# Designing an antibody Fv against a putative phosphoenolpyruvate phosphomutase

The target is a *Xenorhabdus cabanillasii* protein resembling a putative phosphoenolpyruvate phosphomutase, or possibly one domain of it.

Target sequence: MIFARLESLIAGYGIEDALERAHSYIKSGASGIMIHSCKDTPNEIIDFSKIFRKKYPKLPLICVPTAYSMTYHKELSDAGFNIIIYANHMLRAAYKAMEYVSHEILKHGRTAEIEKDCISVKKVINLIPNVS

Starting Fv, numbered sequentially along each chain: VH: EVKLEESGGGLVQAGGSMKLSCVASGFTFSFYFLNWVRQSPEKGLEWVAEIKPEGANSATHYAESVKGRFSISRDDSRSTVYLQMNNLRAEDTGIYYCTRLRTGEGSRRSYWGQGTSVTVSS VL: DIVLTQSPASLAVSPGQRATISCRPSESSIFFSPENFNWFQQKPGQPPKLLIYAASNRASGVPARFTGSGSGTDFSLNIHPMEEDDIAMYFCQQRHRRPPTFGGGTKLEIK

This is the structural model for those sequences.
Amino acid sequence: MIFARLESLIAGYGIEDALERAHSYIKSGASGIMIHSCKDTPNEIIDFSKIFRKKYPKLPLICVPTAYSMTYHKELSDAGFNIIIYANHMLRAAYKAMEYVSHEILKHGRTAEIEKDCISVKKVINLIPNVS
Amino acid sequence: EVKLEESGGGLVQAGGSMKLSCVASGFTFSFYFLNWVRQSPEKGLEWVAEIKPEGANSATHYAESVKGRFSISRDDSRSTVYLQMNNLRAEDTGIYYCTRLRTGEGSRRSYWGQGTSVTVSS
Amino acid sequence: DIVLTQSPASLAVSPGQRATISCRPSESSIFFSPENFNWFQQKPGQPPKLLIYAASNRASGVPARFTGSGSGTDFSLNIHPMEEDDIAMYFCQQRHRRPPTFGGGTKLEIK
């Protein structure tokens, strides 16, 4: 299973170029399409998906909404996206949390002040089923 | 080979109506925005109207100078775009081009028809 | 609407020399995207033909003597060396903001 990633919108070549590339990749055997945009509005992505779906009603279609963060998942799904990838949000949030905790431990010289910002050890142990 | 062939121009009295047609071939018509652009000696090249693919509800946009008087439409099954022009004025006189105005890496070309002449007499 | 001011309106250049045509948008911005800026060539009795897209990329079949440059505030088209086949009208075009607009044109002739 091979997914083709379209760079047309990142490169500024527009929706028509993206559609032609998608069509060409599908004719060459691609199993699905991923389209990426760096714009903070979803307009290009939604128009692409709606036009694409007229020709390819069922083919898997992927988006990666980092830049257009205000767009609801339902809006993307309604436009025809099957797979919505939130590629980096958990990592970015984890880093920010770890940075805060390490700063506070160094500042206070102990952990008491940051315990409210951590789940309990008992809860951590229970996140994964008992498999040893 | 991409082709865009306009027809329907001619002489018309001010206040009259005219419908232009543009038959397209050689490309996947349902993927493309289609445009009308007109040219006159006085105003040069002037964008007139754009229509989105049927997948995008054939949404339309018009130049302010023609809004309310002109109507762009498309029939993707016939690979044809239309421009209905009503209440024509002398300033609407010019050569009307059907065009794929957008460009892209895969195309590296623009595609314009030869144009159809519209003359509005007073 | 964005008005594109081309200069000069008319230019006569000897064969082998450099022709330079400039185009200035009425709204200058450091965020004005070059991919939405194009140059067209129009010979008598013909429709416009794409010459340069995305400010600096030559369209298919366009000779290397045509170069486009600029961003944001000013755009230019250079023709060097000038050849007789280059006699035409030249138009800049923007698609950064709706409606798309064209410059007033520059008539290029052999001196």

All structures and changes in binding here are computed predictions rather than measurements.

## Step 1: heavy-chain K52→H and E105→D, light-chain Y53→M

Predicted affinity after these three swaps falls sharply. In the template, our best design so far, heavy-chain K52 in CDR-H2 forms a salt bridge with target D47. Heavy-chain E105 in CDR-H3 forms another with target R21, while light-chain Y53, in the framework, makes no consistent contact. Shorter side chains could break both bridges, but the variant cannot be placed reliably, so the cause stays open. The template stands.

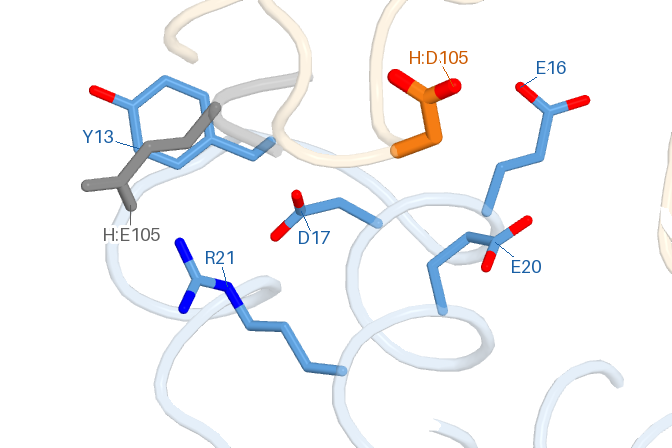
Heavy-chain E105→D, laid onto the template's pose near target Y13, D17 and R21, with the old side chain gray, the new one orange and target residues blue. Only one of the repeated predictions is pictured each time, with dashes for its possible hydrogen bonds; the text counts only contacts that most of the models share.

## Step 2: heavy-chain Y32→H, R102→D and G106→R

The computed verdict on this trio is a gain. In CDR-H1, H32 keeps the tyrosine's packing against target E16 and E20 and its hydrogen bond to E20. In CDR-H3, D102 still touches target E16, despite their like charges. Heavy-chain R106 trades the glycine's backbone hydrogen bond to target D17 for one to target G12, and rests against G12 and Y13.

The pose shifts, adding hydrogen bonds from heavy-chain T28 to target E20 and from heavy-chain T103 to target E16, while the bridge to target D47 disappears. No single swap can take the credit. All three enter the template.

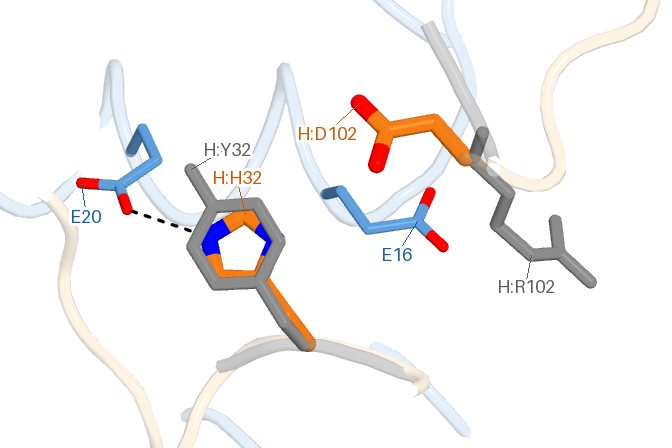
Heavy-chain Y32→H and R102→D with target E16 and E20.

## Step 3: heavy-chain T28→I

The T28→I variant is predicted to bind more strongly than the template. The CDR-H1 threonine hydrogen-bonds to target E20 and touches K55, whereas isoleucine lies against target H23. Elsewhere, heavy-chain R100 and R109 form salt bridges with target E20, and the bridge to target D47 returns. A larger nonpolar side chain may suit the histidine ring, though the new bridges could also contribute. We keep I28.

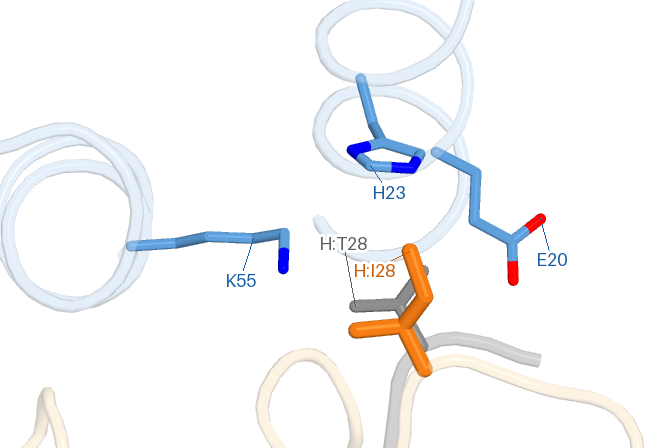
Heavy-chain T28→I with target E20, H23 and K55.

## Step 4: heavy-chain F31→Y, D102→I and T103→R

Our read on these swaps is a large predicted loss in affinity. In the template, heavy-chain F31 in CDR-H1 nestles against target L19, E20, H23 and K55. In CDR-H3, D102 and T103 both touch target E16, with T103 hydrogen-bonding through backbone and side chain. An added hydroxyl at 31 or a lost one at 103 could be costly, but there is no dependable pose to check. The template is unchanged.

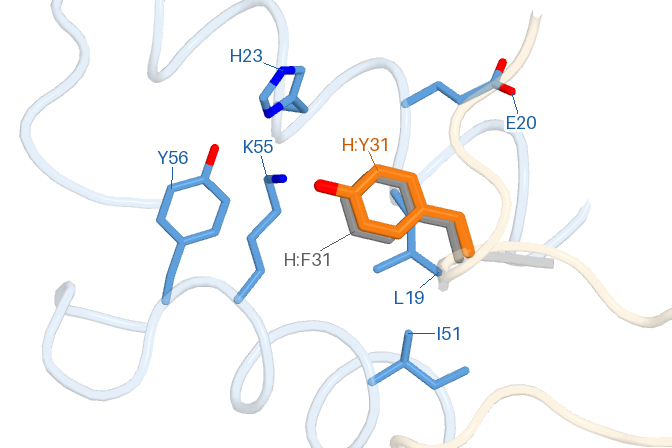
Heavy-chain F31→Y with target L19, E20, H23 and K55.

## Step 5: heavy-chain F31→L, D102→V and T103→Q

This combination is expected to make a much worse binder. Leucine removes the ring at heavy-chain 31, valine removes the charge at 102, and glutamine lengthens the polar side chain at 103. Again the model settles on no clear pose. Two different sets of replacements suggest that at least one of these positions is demanding, without showing which. We discard the swaps.

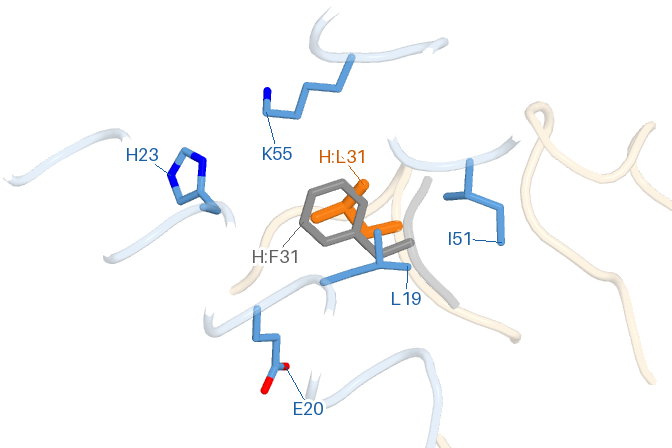
Heavy-chain F31→L with target L19, E20, H23 and K55.

## Step 6: heavy-chain L101→R

Predicted affinity after L101→R is essentially unchanged. This CDR-H3 position only grazes target E16 with either side chain, and the arginine forms no salt bridge. An opposite charge seems to offer little unless it can reach its partner. The template retains leucine.

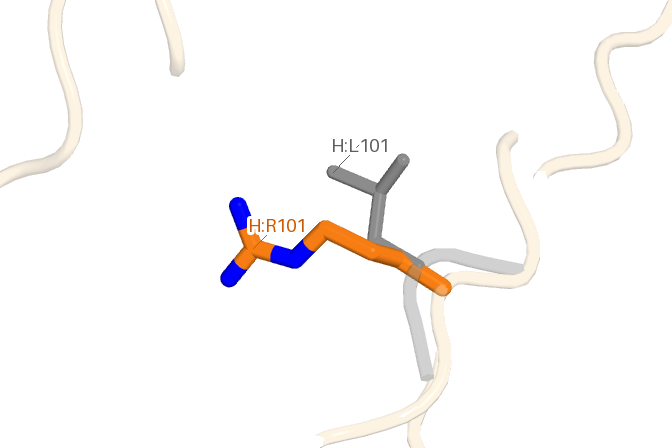
Heavy-chain L101→R, with no target residue close enough to be drawn.

## Step 7: heavy-chain G55→K

For G55→K, the computed verdict is a heavy loss. The CDR-H2 glycine sits at the edge of contact with target K50, I51 and K54, and the variant has no trustworthy pose. Lysine would bring positive charge toward two target lysines, and it may also restrict a backbone shape that glycine allows. Glycine stays.

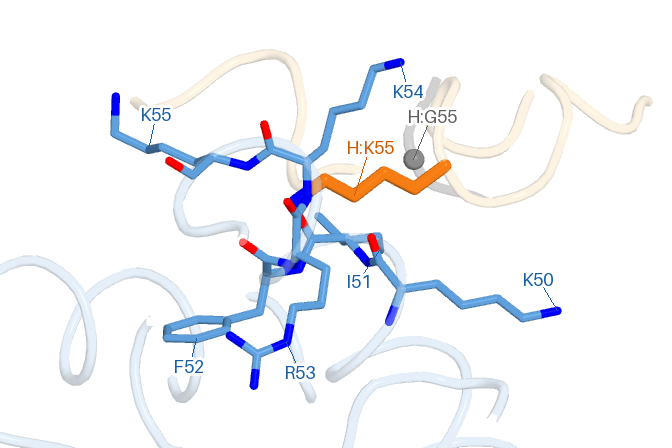
Heavy-chain G55→K, laid onto the template's pose near target K50, I51 and K54.

## Step 8: heavy-chain A56→L

In the prediction, the A56→L variant binds more tightly than the template. Alanine in CDR-H2 touches only target I51, while leucine reaches D47, K50 and I51. It plausibly covers more of the helix, since even charged residues offer nonpolar carbons to pack against.

Heavy-chain I28 also gains a backbone hydrogen bond to target E20 and packing against E20 and K55. The salt bridges from heavy-chain K52 and R100 vanish, so neither appears essential. L56 joins the template.

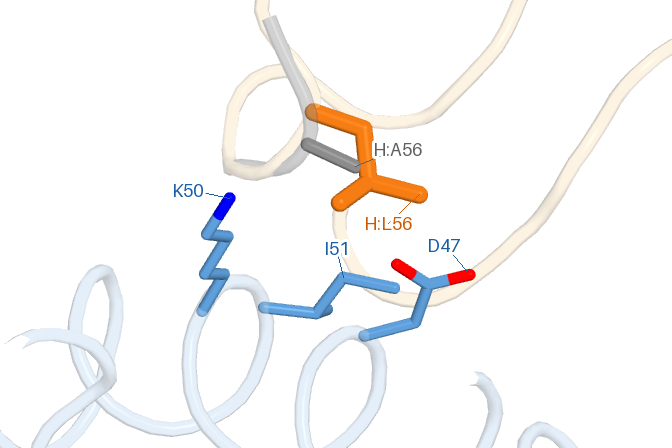
Heavy-chain A56→L with target D47, K50 and I51.

## Step 9: heavy-chain D102→T

We read D102→T as making no real difference to predicted affinity. Threonine removes the like-charge pairing with target E16, but also gives up the aspartate's packing there. Heavy-chain H32 and F33 gain hydrogen bonds to target E16, while heavy-chain T103 loses its packing on it. These changes may cancel out. The template keeps D102.

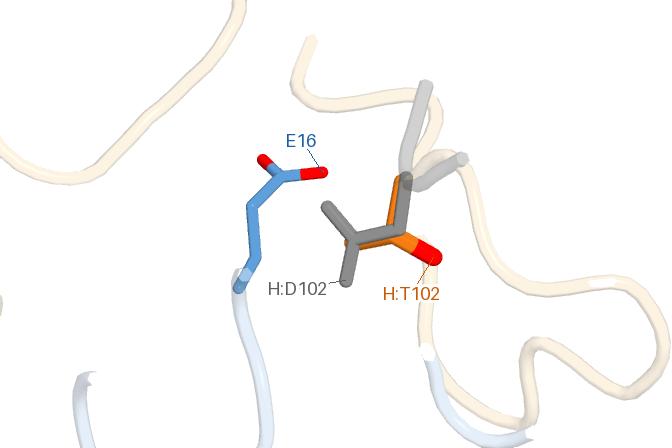
Heavy-chain D102→T with target E16.

## Step 10: heavy-chain F33→Y, E54→G and R108→Y

Together, these swaps give a far weaker binder in the model. In CDR-H1, F33 leans on target I15, which tyrosine only brushes. Position 54 in CDR-H2 hardly reaches target K54 before or after. In CDR-H3, Y108 still lies against target Y13 but lacks the arginine's hydrogen bond to it. The pose shifts, and heavy-chain S107 loses its bond to the same target residue. We cannot separate the three effects, and keep none of the swaps.

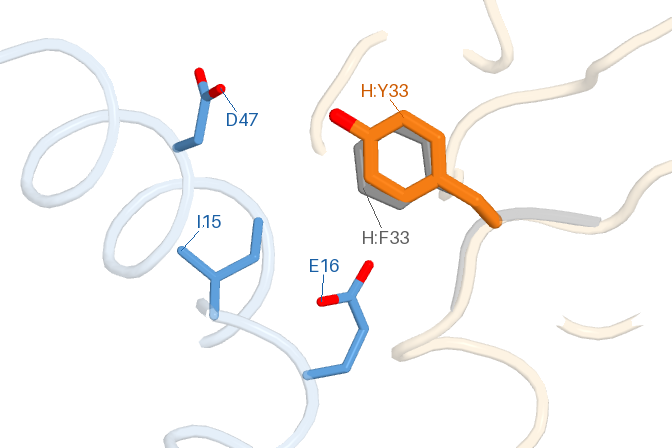
Heavy-chain F33→Y with target I15, E16 and D47.

## Step 11: heavy-chain F33→H, L56→E and G104→Y

Predicted affinity after these swaps drops steeply. Heavy-chain H33 loses the packing against target I15. Heavy-chain E56 holds only target I51, giving up D47 and K50, and an acid may be unwelcome near D47. In CDR-H3, Y104 presses against target I15 and E16 where glycine scarcely touches, while heavy-chain E105 loses its backbone bond to target G12. The ring may displace the loop, though no swap is isolated. The template stands.

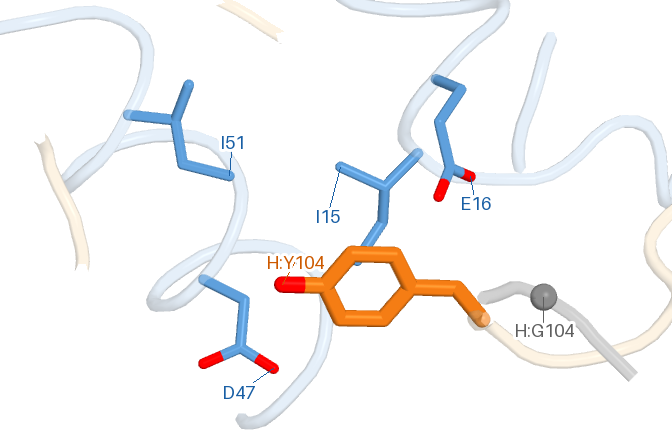
Heavy-chain G104→Y, with the old binder laid onto the new pose, near target I15 and E16.

## Step 12: heavy-chain F33→N

The computed verdict on F33→N is neutral. Asparagine gives up the contact with target I15, and heavy-chain S107 and R108 lose their hydrogen bonds to target Y13. Heavy-chain E54 gains a contact with target K54. The lost contacts therefore look dispensable, and their absence alone probably does not explain steps 10 and 11. We retain F33.

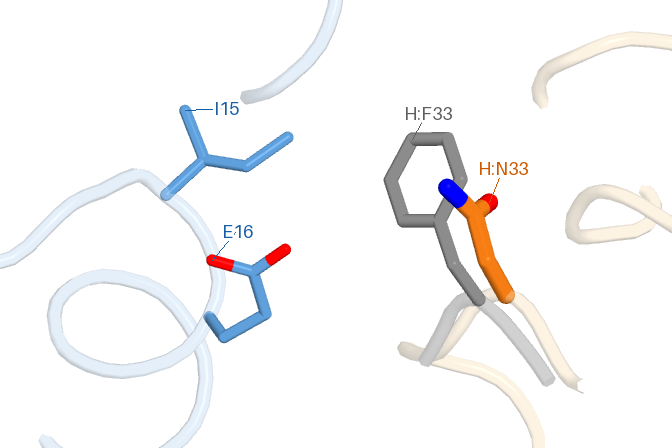
Heavy-chain F33→N with target I15 and E16.

## Step 13: heavy-chain P53→L

The P53→L variant is predicted to bind far less strongly than the template. Both side chains touch target I51, so the local contact does not explain the result. Farther away, heavy-chain I28 loses its hold on target E20 and K55, although heavy-chain R100 regains its salt bridge. Proline may fix the shape of CDR-H2, or leucine may be too bulky here. Proline stays.

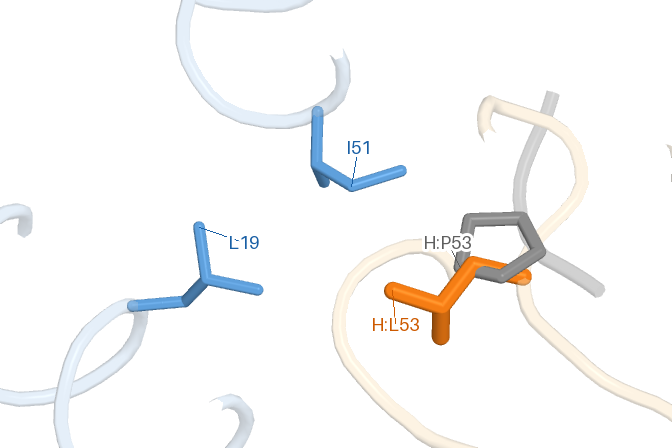
Heavy-chain P53→L with target L19 and I51.

## Step 14: heavy-chain F33→Y, G55→R and R108→Y

Our read on this set is a large drop in expected affinity. Heavy-chain Y33 and Y108 behave much as in step 10. Heavy-chain R55 lies against target K50, I51 and K54, adding contact but placing positive charge among lysines. Heavy-chain I28 and F31 lose their contacts with target E20, and new bridges to it from heavy-chain R100 and R109 do not compensate. The result echoes step 7, but the two tyrosines could also be responsible. The template is unchanged.

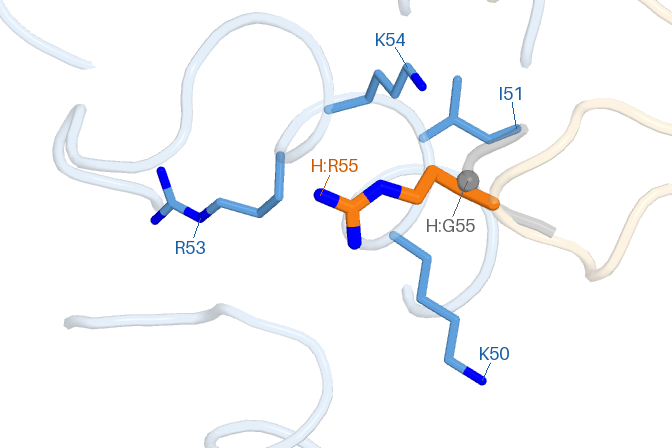
Heavy-chain G55→R with target K50, I51 and K54.

## The resulting design

The best design is the template from step 8, carrying heavy-chain T28→I, Y32→H, A56→L, R102→D and G106→R. It is predicted to bind far better than the starting Fv, with a confidently modelled interface.

Its sequence: VH: EVKLEESGGGLVQAGGSMKLSCVASGFIFSFHFLNWVRQSPEKGLEWVAEIKPEGLNSATHYAESVKGRFSISRDDSRSTVYLQMNNLRAEDTGIYYCTRLDTGERSRRSYWGQGTSVTVSS VL: DIVLTQSPASLAVSPGQRATISCRPSESSIFFSPENFNWFQQKPGQPPKLLIYAASNRASGVPARFTGSGSGTDFSLNIHPMEEDDIAMYFCQQRHRRPPTFGGGTKLEIK

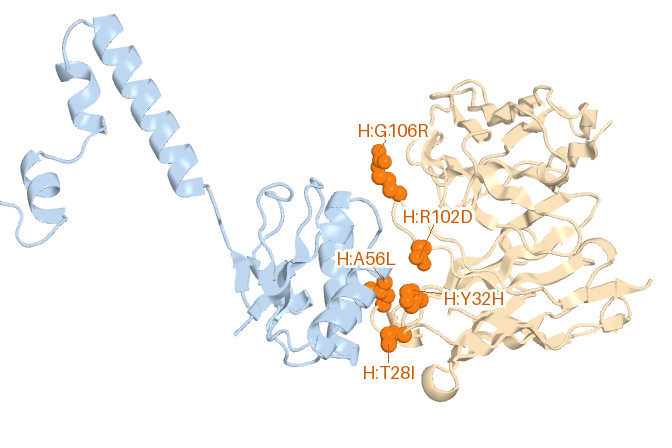
The final complex, with the target pale blue, the binder pale orange and side chains that differ from the start as orange spheres.

## What this target wants from a binder

The predictions favor an interface carried by the heavy chain, with nonpolar side chains against the target's helices. Heavy-chain I28 and F31 cover the patch around target E20, H23 and K55, while heavy-chain P53 and L56 meet target I51. Isoleucine at 28 and leucine at 56 have the clearest support, since each improves predicted binding as a single swap.

The favored design also supplies hydrogen bonds, from heavy-chain H32 to target E20, from heavy-chain T103 to target E16, and from the backbone of heavy-chain E105 and R106 to target G12. Their individual worth is untested. Heavy-chain positions 33, 101 and 102 each tolerate a very different side chain, and extra salt bridges do not reliably help.

The predictions argue against replacing heavy-chain P53 with leucine, or putting a long positive side chain at heavy-chain 55, beside the target's lysines. More tentatively, because the evidence comes from combined swaps, they favor leaving heavy-chain F31, T103, G104 and R108 alone and keeping an acid out of position 56.